# Refining a minibinder against a Synechococcus HTH crp-type protein

The target is an HTH crp-type domain-containing protein from unclassified Synechococcus.

Target: MSIQVIDGFIRLSAHHGDQIPETTLALMSPMEGGGFLHPKTCNLQLEALSETTLTIQYGQELISQQDDFLTEWLMALHVVRHPVKAEERLFNLLKLLVYRLGRRTREGCTLSFLLSHSRLAEIIGTTRSTVSRSMGKLRENGFISIEESKGLLTIKD

Starting minibinder: MKLKFDPELGFLFLTLEYASSLNMSKEEDEDGNEIQILIVKGKDSDIKIKINIDGNIIKVEKV

Co-folded model of the target and the binder:
């Protein structure tokens, strides 16, 4: 199958019924997407992180010539989860997000959507309360800024 | 939510609102053929789309 985002942002996740926790596999934008094999043993979900326009295509002819975006995301998320300290995992995740999905601005690199603290905790393998404290530290120390009314996160310098 | 599809090319064109979701799963029909299941979540009801192995939409129903 193939998924192409035309405008907006999508979170791709895997789940297996109600008993297995949802697991984020990738985040997608007009800059990233393409063909991948839908696994036979798990269900997939797309969640719109903003108003999103996308195409979904089924069929055997949908082999993308680009790097396998799903493999790249899975490897990147695996690397992000390597550090022992949750604050380091969180900042590495935020850097990954702005690098892959963000835009360069005068203030730094800016992400045009916000993930909940519960979602960030799922991705880096920690608790929502730990993410909340670590976000507070990153903001206080000047590494990130968040404009909640506009849904913007900026990594400074 | 806006949905448009082209059954000959197997394209589904979708506009999703913030925080809306779309589920993708697989089932087998009575003959053991693989069927792709797409569930588009709505506010009042869901739309279930069944797609055969060739990428053709074989059923659309409101749930």
């Amino acid at each position: 199958m193939s998924i192409q985002v035309i405008d907006g942002f999508i979170r791709l996740s895997a789940h297996h019924g109600d008993q297995i926790p949802e697991t984020t596999l990738a985040l997608m934008s007009p800059m990233e997407g393409g063909g991948f094999l839908h696994p036979k043993t798990c269900n997939l979900q797309l969640e719109a992180l903003s108003e999103t326009t996308l195409t979904i295509q089924y069929g055997q002819e949908l082999i993308s010539q680009q790097d396998d975006f799903l493999t790249e995301w899975l490897m990147a998320l695996h690397v992000v989860r390597h550090p022992v300290k949750a604050e380091e995992r969180l900042f590495n995740l935020l850097k990954l997000l702005v690098y892959r999905l963000g835009r360069r601005t005068r203030e730094g690199c800016t992400l045009s959507f916000l993930l909940s603290h519960s979602r960030l905790a799922e991705i880096i393998g920690t608790t929502r309360s730990t993410v909340s404290r670590s976000m507070g530290k990153l903001r206080e120390n000047g590494f990130i800024s968040i404009e909640e009314s506009k849904g913007l996160l900026t990594i400074k310098d | 939510m806006k949905l448009k599809f082209d059954p000959e090319l197997g394209f589904l064109f979708l506009t999703l609102e913030y925080a809306s979701s779309l589920n993708m799963s697989k089932e087998e029909d009575e003959d053991g053929n693989e069927i792709q299941i797409l569930i588009v979540k709505g506010k009042d009801s869901d739309i279930k789309i069944k797609i055969n192995i060739d990428g053709n939409i074989i059923k659309v129903e409101k749930v």

All structures and binding effects here are computed, and would need experiments to confirm them.

## Step 1: S21T

Q: Binder S21, in strand 3, rests against target Q45. Is S21T a predicted gain-of-binding variant?

A: Yes, and it becomes the working design. T21 touches target E47 as well as Q45, and binder M24 gains a backbone hydrogen bond to target H38. Threonine's extra methyl and preference for strands probably help.

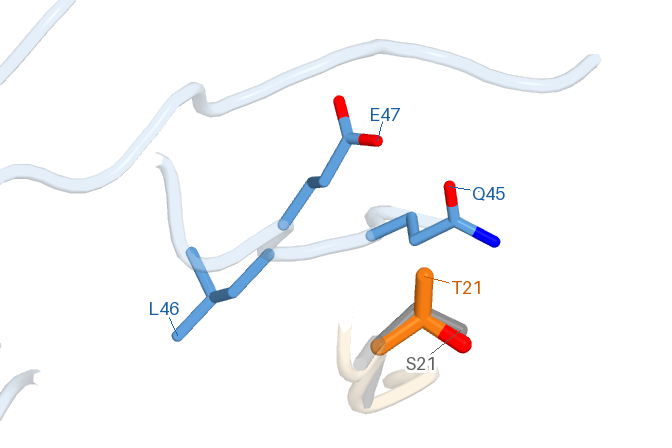
S21T beside target Q45, L46 and E47, with the old side chain gray, the new orange and the target blue. Each close-up shows one of several predicted models, with close polar atoms joined by dashes; the text follows the consensus of the predictions, so the two can differ.

## Step 2: L9F and G55L

Q: In the binder's loops, L9 has no stable contact and G55 grazes target Y58 and G59. What is the predicted consequence of L9F with G55L?

A: Essentially unaltered binding, so neither is kept. F9 makes a backbone hydrogen bond to target Q57, perhaps offset by lost contacts with target I56 and Q45.

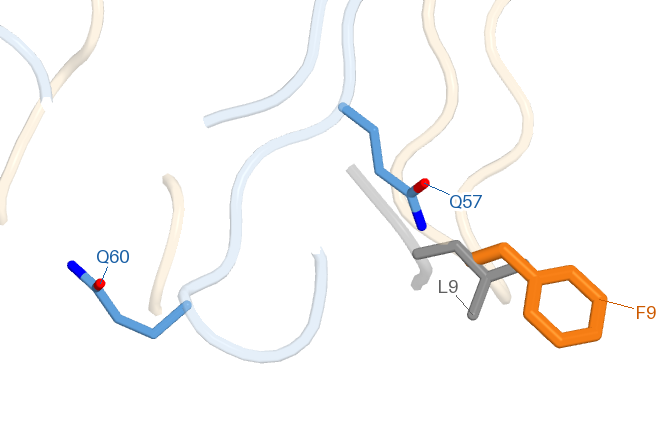
L9F near target Q57 and Q60.

## Step 3: E17Y and I51K

Q: Binder loop residue E17 skims target A48 and S50, while I51 in strand 5 meets target Y58. Is E17Y with I51K likely to gain or lose affinity?

A: It is predicted to lose affinity, and both are dropped. Y17 reaches target E51 and K51 still meets Y58, but hydrogen bonds to target H38 disappear. Lysine may suit the aromatic ring less than isoleucine does, though either substitution could be responsible.

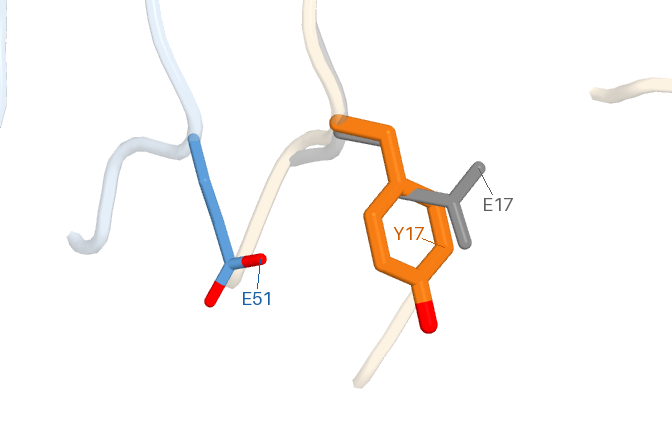
E17Y beside target E51.

## Step 4: T15V and N23D

Q: Binder T15 (strand 2) and N23 (strand 3) hydrogen-bond to target T53 and Q45, respectively. Will T15V with N23D engage the target more strongly?

A: No, modelled binding is about as strong, and neither stays. V15 touches T53 without the hydrogen bond, while D23 keeps the bond to Q45. The threonine hydroxyl seems dispensable.

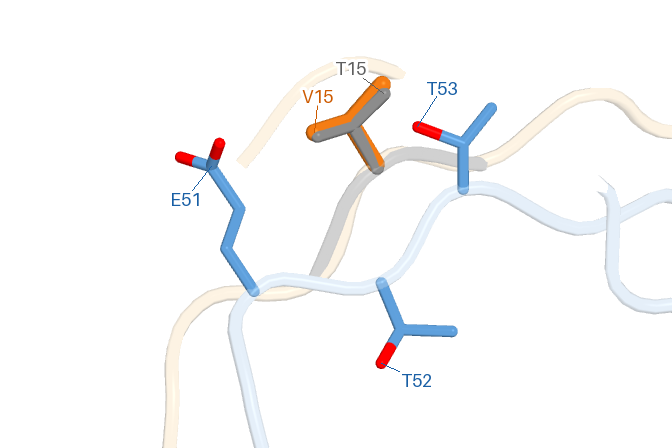
T15V alongside target E51, T52 and T53.

## Step 5: L14P and D54T

Q: Binder L14, in strand 2, pairs its backbone with target L54 and nestles against L54 and I56. Binder loop residue D54 brushes target G59. How do L14P and D54T change binding?

A: They erode predicted binding severely and are discarded. P14 retains those contacts, but binder F13 and L22 lose touch with target T53 and I56, respectively. Proline lacks a backbone NH and may distort the strand, although its effect is not isolated.

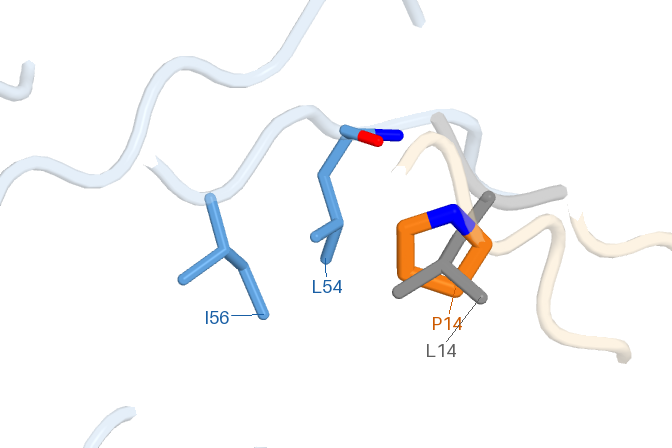
L14P against target L54 and I56.

## Step 6: F11Y and Y18L

Q: Binder F11 (strand 2) lies against target Q57, and binder loop residue Y18 against target L49 and S50. Should F11Y with Y18L count as a gain?

A: No, predicted binding is neutral, and the working design stands. Y11 adds contact with target T55, while L18 keeps both neighbours, suggesting position 18 needs no ring.

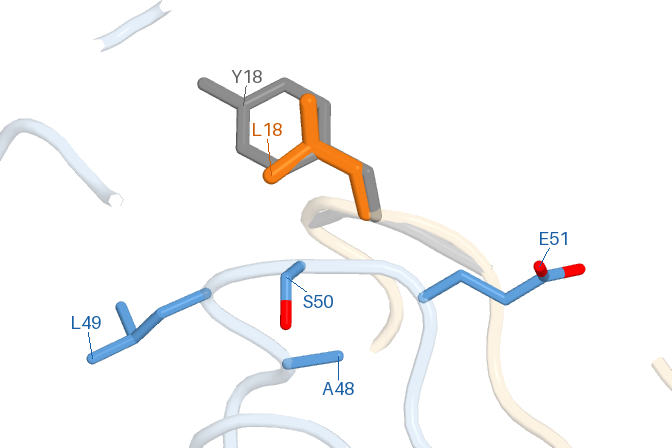
Y18L near target A48, L49, S50 and E51.

## Step 7: L14Q

Q: Binder L14 sits against the hydrophobic target pair L54 and I56. What follows from L14Q alone?

A: Greatly reduced predicted binding, so leucine stays. The variant cannot be placed reliably on the target. A polar amide probably pays too much for giving up water beside these nonpolar side chains.

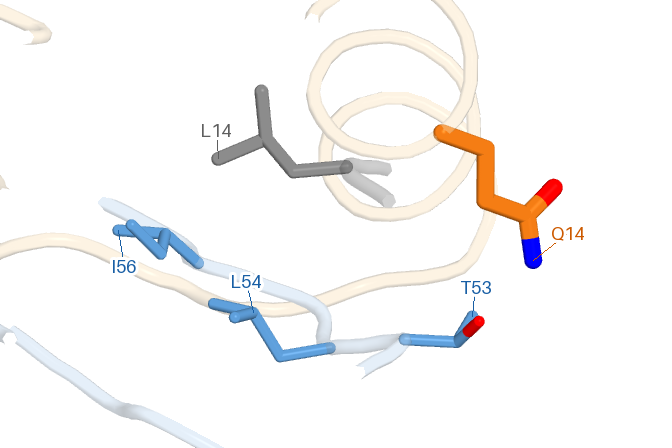
L14Q superimposed on the earlier design's pose, with target T53, L54 and I56.

## Step 8: K26I and Q36L

Q: Binder K26 (strand 3) touches target H38 and hydrogen-bonds to its backbone, while binder Q36 (strand 4) meets target Y58. Is affinity likely to rise or fall with K26I and Q36L?

A: It is predicted to rise, and both join the working design. I26 gives up the hydrogen bond but touches H38 and Y58, L36 stays against Y58, and binder E34 gains a salt bridge with target K40. Hydrophobic cover for the tyrosine is a plausible reason, with credit going to the pair.

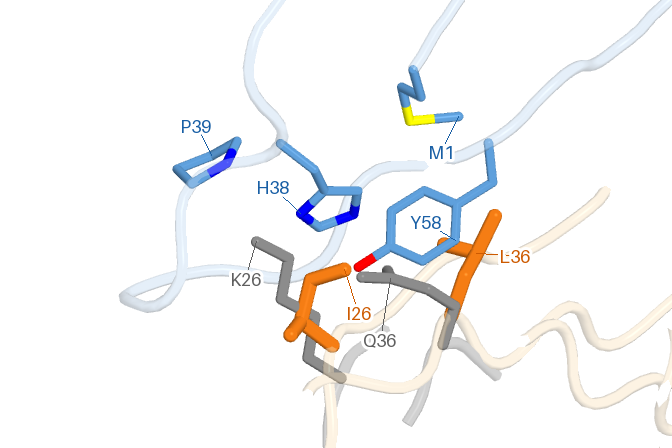
K26I and Q36L among target M1, H38, P39 and Y58.

## Step 9: L9H and A19L

Q: Binder L9 now has a backbone hydrogen bond to target Q57, and binder A19 (strand 3) has one to target A48. Will L9H with A19L bind more strongly?

A: No, about as strongly in the prediction, so neither is adopted. Both bonds persist, presumably because backbone bonding depends little on these side chains.

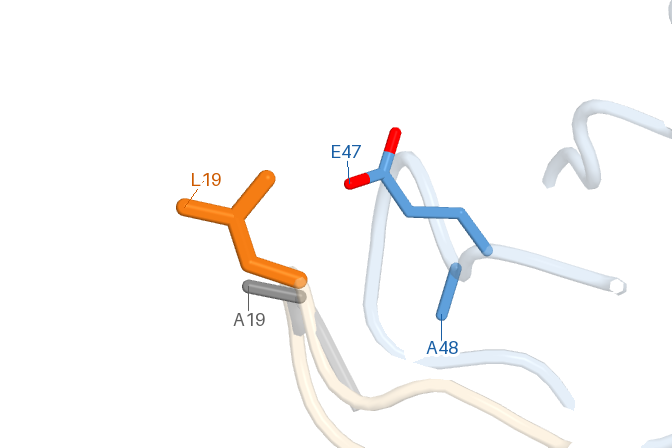
A19L beside target E47 and A48.

## Step 10: L12V and Y18K

Q: Binder L12 (strand 2) pairs backbones with target I56, and binder Y18 leans on target L49 and S50. What do L12V and Y18K do to binding?

A: They leave predicted binding much as it is and are set aside. V12 preserves the pairing, while K18 retains only S50, so the L49 contact may matter little.

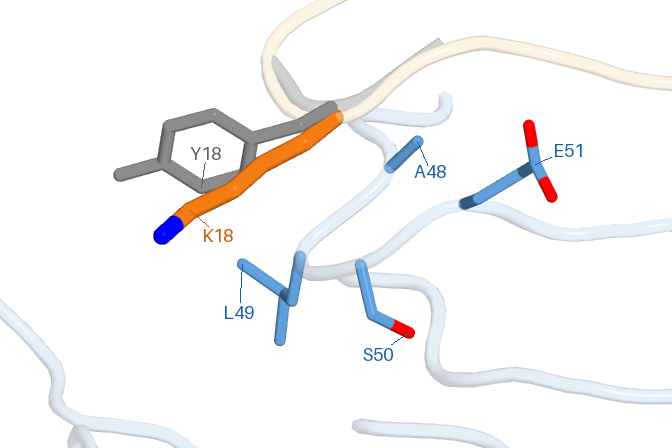
Y18K near target A48, L49, S50 and E51.

## Step 11: G10L

Q: Binder G10, in strand 2, only brushes target I56 and Q57. Is G10L a gain-of-binding variant?

A: No, computed binding is neutral, and glycine remains. Leucine's contact is just as faint, so its bulk apparently finds nothing to fill.

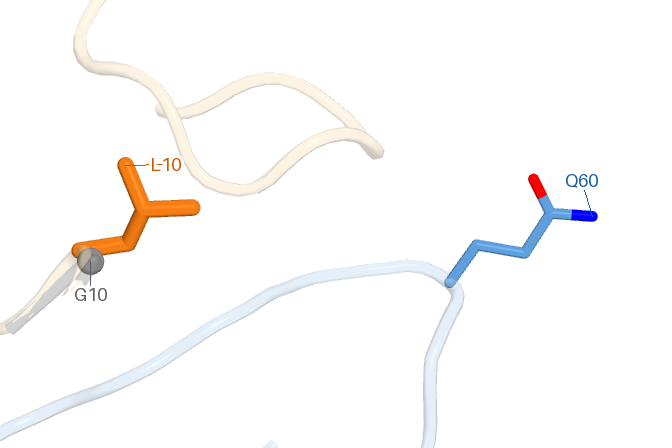
G10L with target Q60.

## Step 12: E17Q and L22M

Q: Binder E17 skims target A48 and S50. Binder L22 (strand 3) pairs backbones with target L46 and touches L46 and I56. What is the consequence of E17Q with L22M?

A: Largely unaltered predicted binding, and neither is retained. Q17 hydrogen-bonds to target E51 and M22 keeps leucine's contacts, though some packing elsewhere is lost. Methionine seems an adequate hydrophobic stand-in.

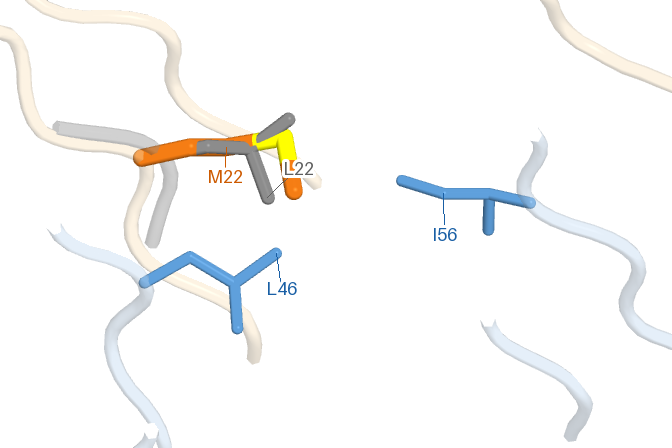
L22M against target L46 and I56.

## Step 13: L14F and G55V

Q: Binder L14 contacts target L54 and I56, while binder G55 grazes target Y58. Is L14F with G55V likely to gain or lose affinity?

A: A loss is predicted, so both are dropped. F14 keeps its neighbours, but hydrogen bonds to target Q57 and T53 vanish. The bulky ring may nudge strand 2 out of place, though G55V could contribute.

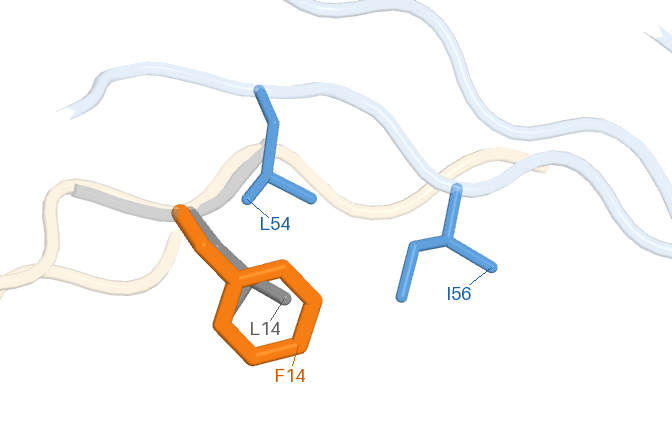
L14F against target L54 and I56.

## Step 14: L14I and L22I

Q: Binder L14 and L22 pair with target L54 and L46, respectively, and both touch target I56. Will L14I with L22I engage the target more strongly?

A: Yes, more strongly by prediction, and both enter the working design. The backbone pairing holds. I22 loses I56, but binder L38 picks it up, and binder L16 reaches target A48. Isoleucine is hydrophobic and favours strands, which may explain the pair's benefit.

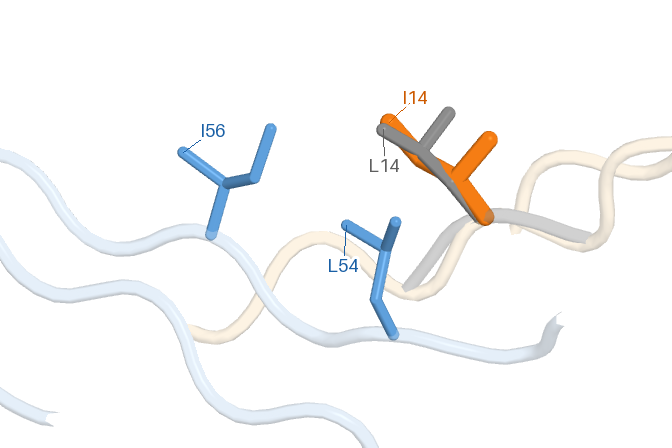
L14I against target L54 and I56.

## Step 15: V40I and K50I

Q: Binder V40 (strand 4) and K50 (strand 5) make no lasting target contact. How do V40I and K50I change binding?

A: Predicted binding stays about level, and neither is kept. The new side chains also lie off the interface, which probably explains it.

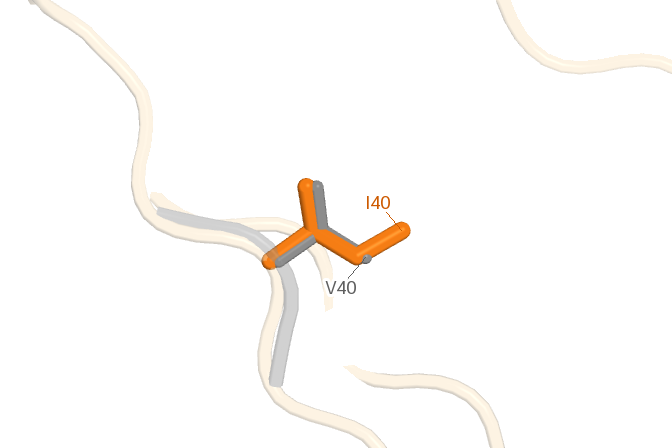
V40I, with no target residue near enough to draw.

## Step 16: I53K

Q: Binder loop residue I53 touches target Y58 and shares a backbone hydrogen bond with target Q60. Should I53K be considered a gain?

A: No, modelled binding is neutral, and isoleucine stays. K53 loses that bond but lies against both Y58 and Q60, and binder L36 reaches target M1, perhaps an even trade.

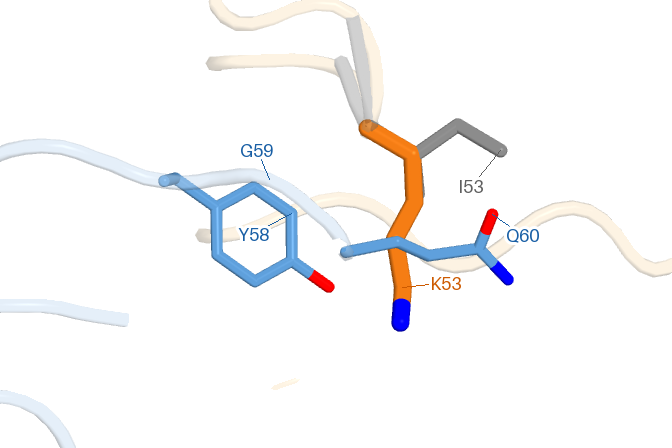
I53K beside target Y58, G59 and Q60.

## The final design: L14I, S21T, L22I, K26I and Q36L

The best design comes from step 14. It has a confidently modelled interface and is predicted to bind far better than the start.

Final sequence: MKLKFDPELGFLFITLEYASTINMSIEEDEDGNEILILIVKGKDSDIKIKINIDGNIIKVEKV

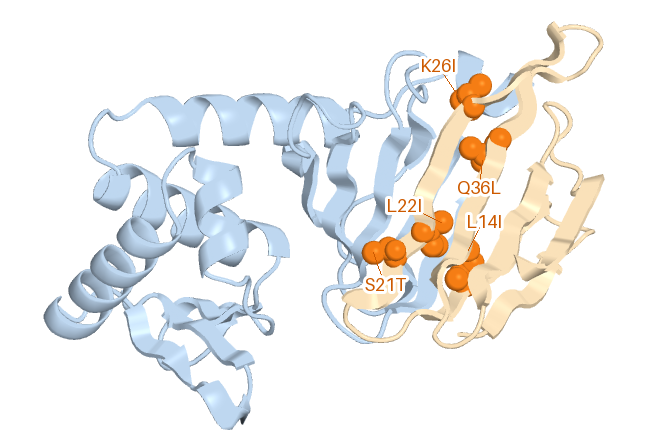
The final complex, with the target pale blue, the binder pale orange and the substituted side chains as orange spheres.

## What this target wants

The predictions favour a binder that pairs backbones with two target strands: binder positions 12, 14 and 16 with target I56, L54 and T52, and binder positions 19, 20, 22 and 24 with target A48, L46 and L44.

Binder position 14 appears the most demanding of those tested, preferring leucine or isoleucine against target L54 and I56. The models also favour threonine at 21 and a hydrophobic residue at 22. Aliphatic side chains at binder positions 26, 36 and 51 suit target Y58, accompanied by a salt bridge from binder E34 to target K40.

The predictions argue against glutamine at 14. Proline or phenylalanine there, tyrosine at 17 and lysine at 51 are also suspect, though each appears only alongside another substitution. Changes at binder positions 9, 10, 18 and 19, or away from the interface, bring little predicted benefit.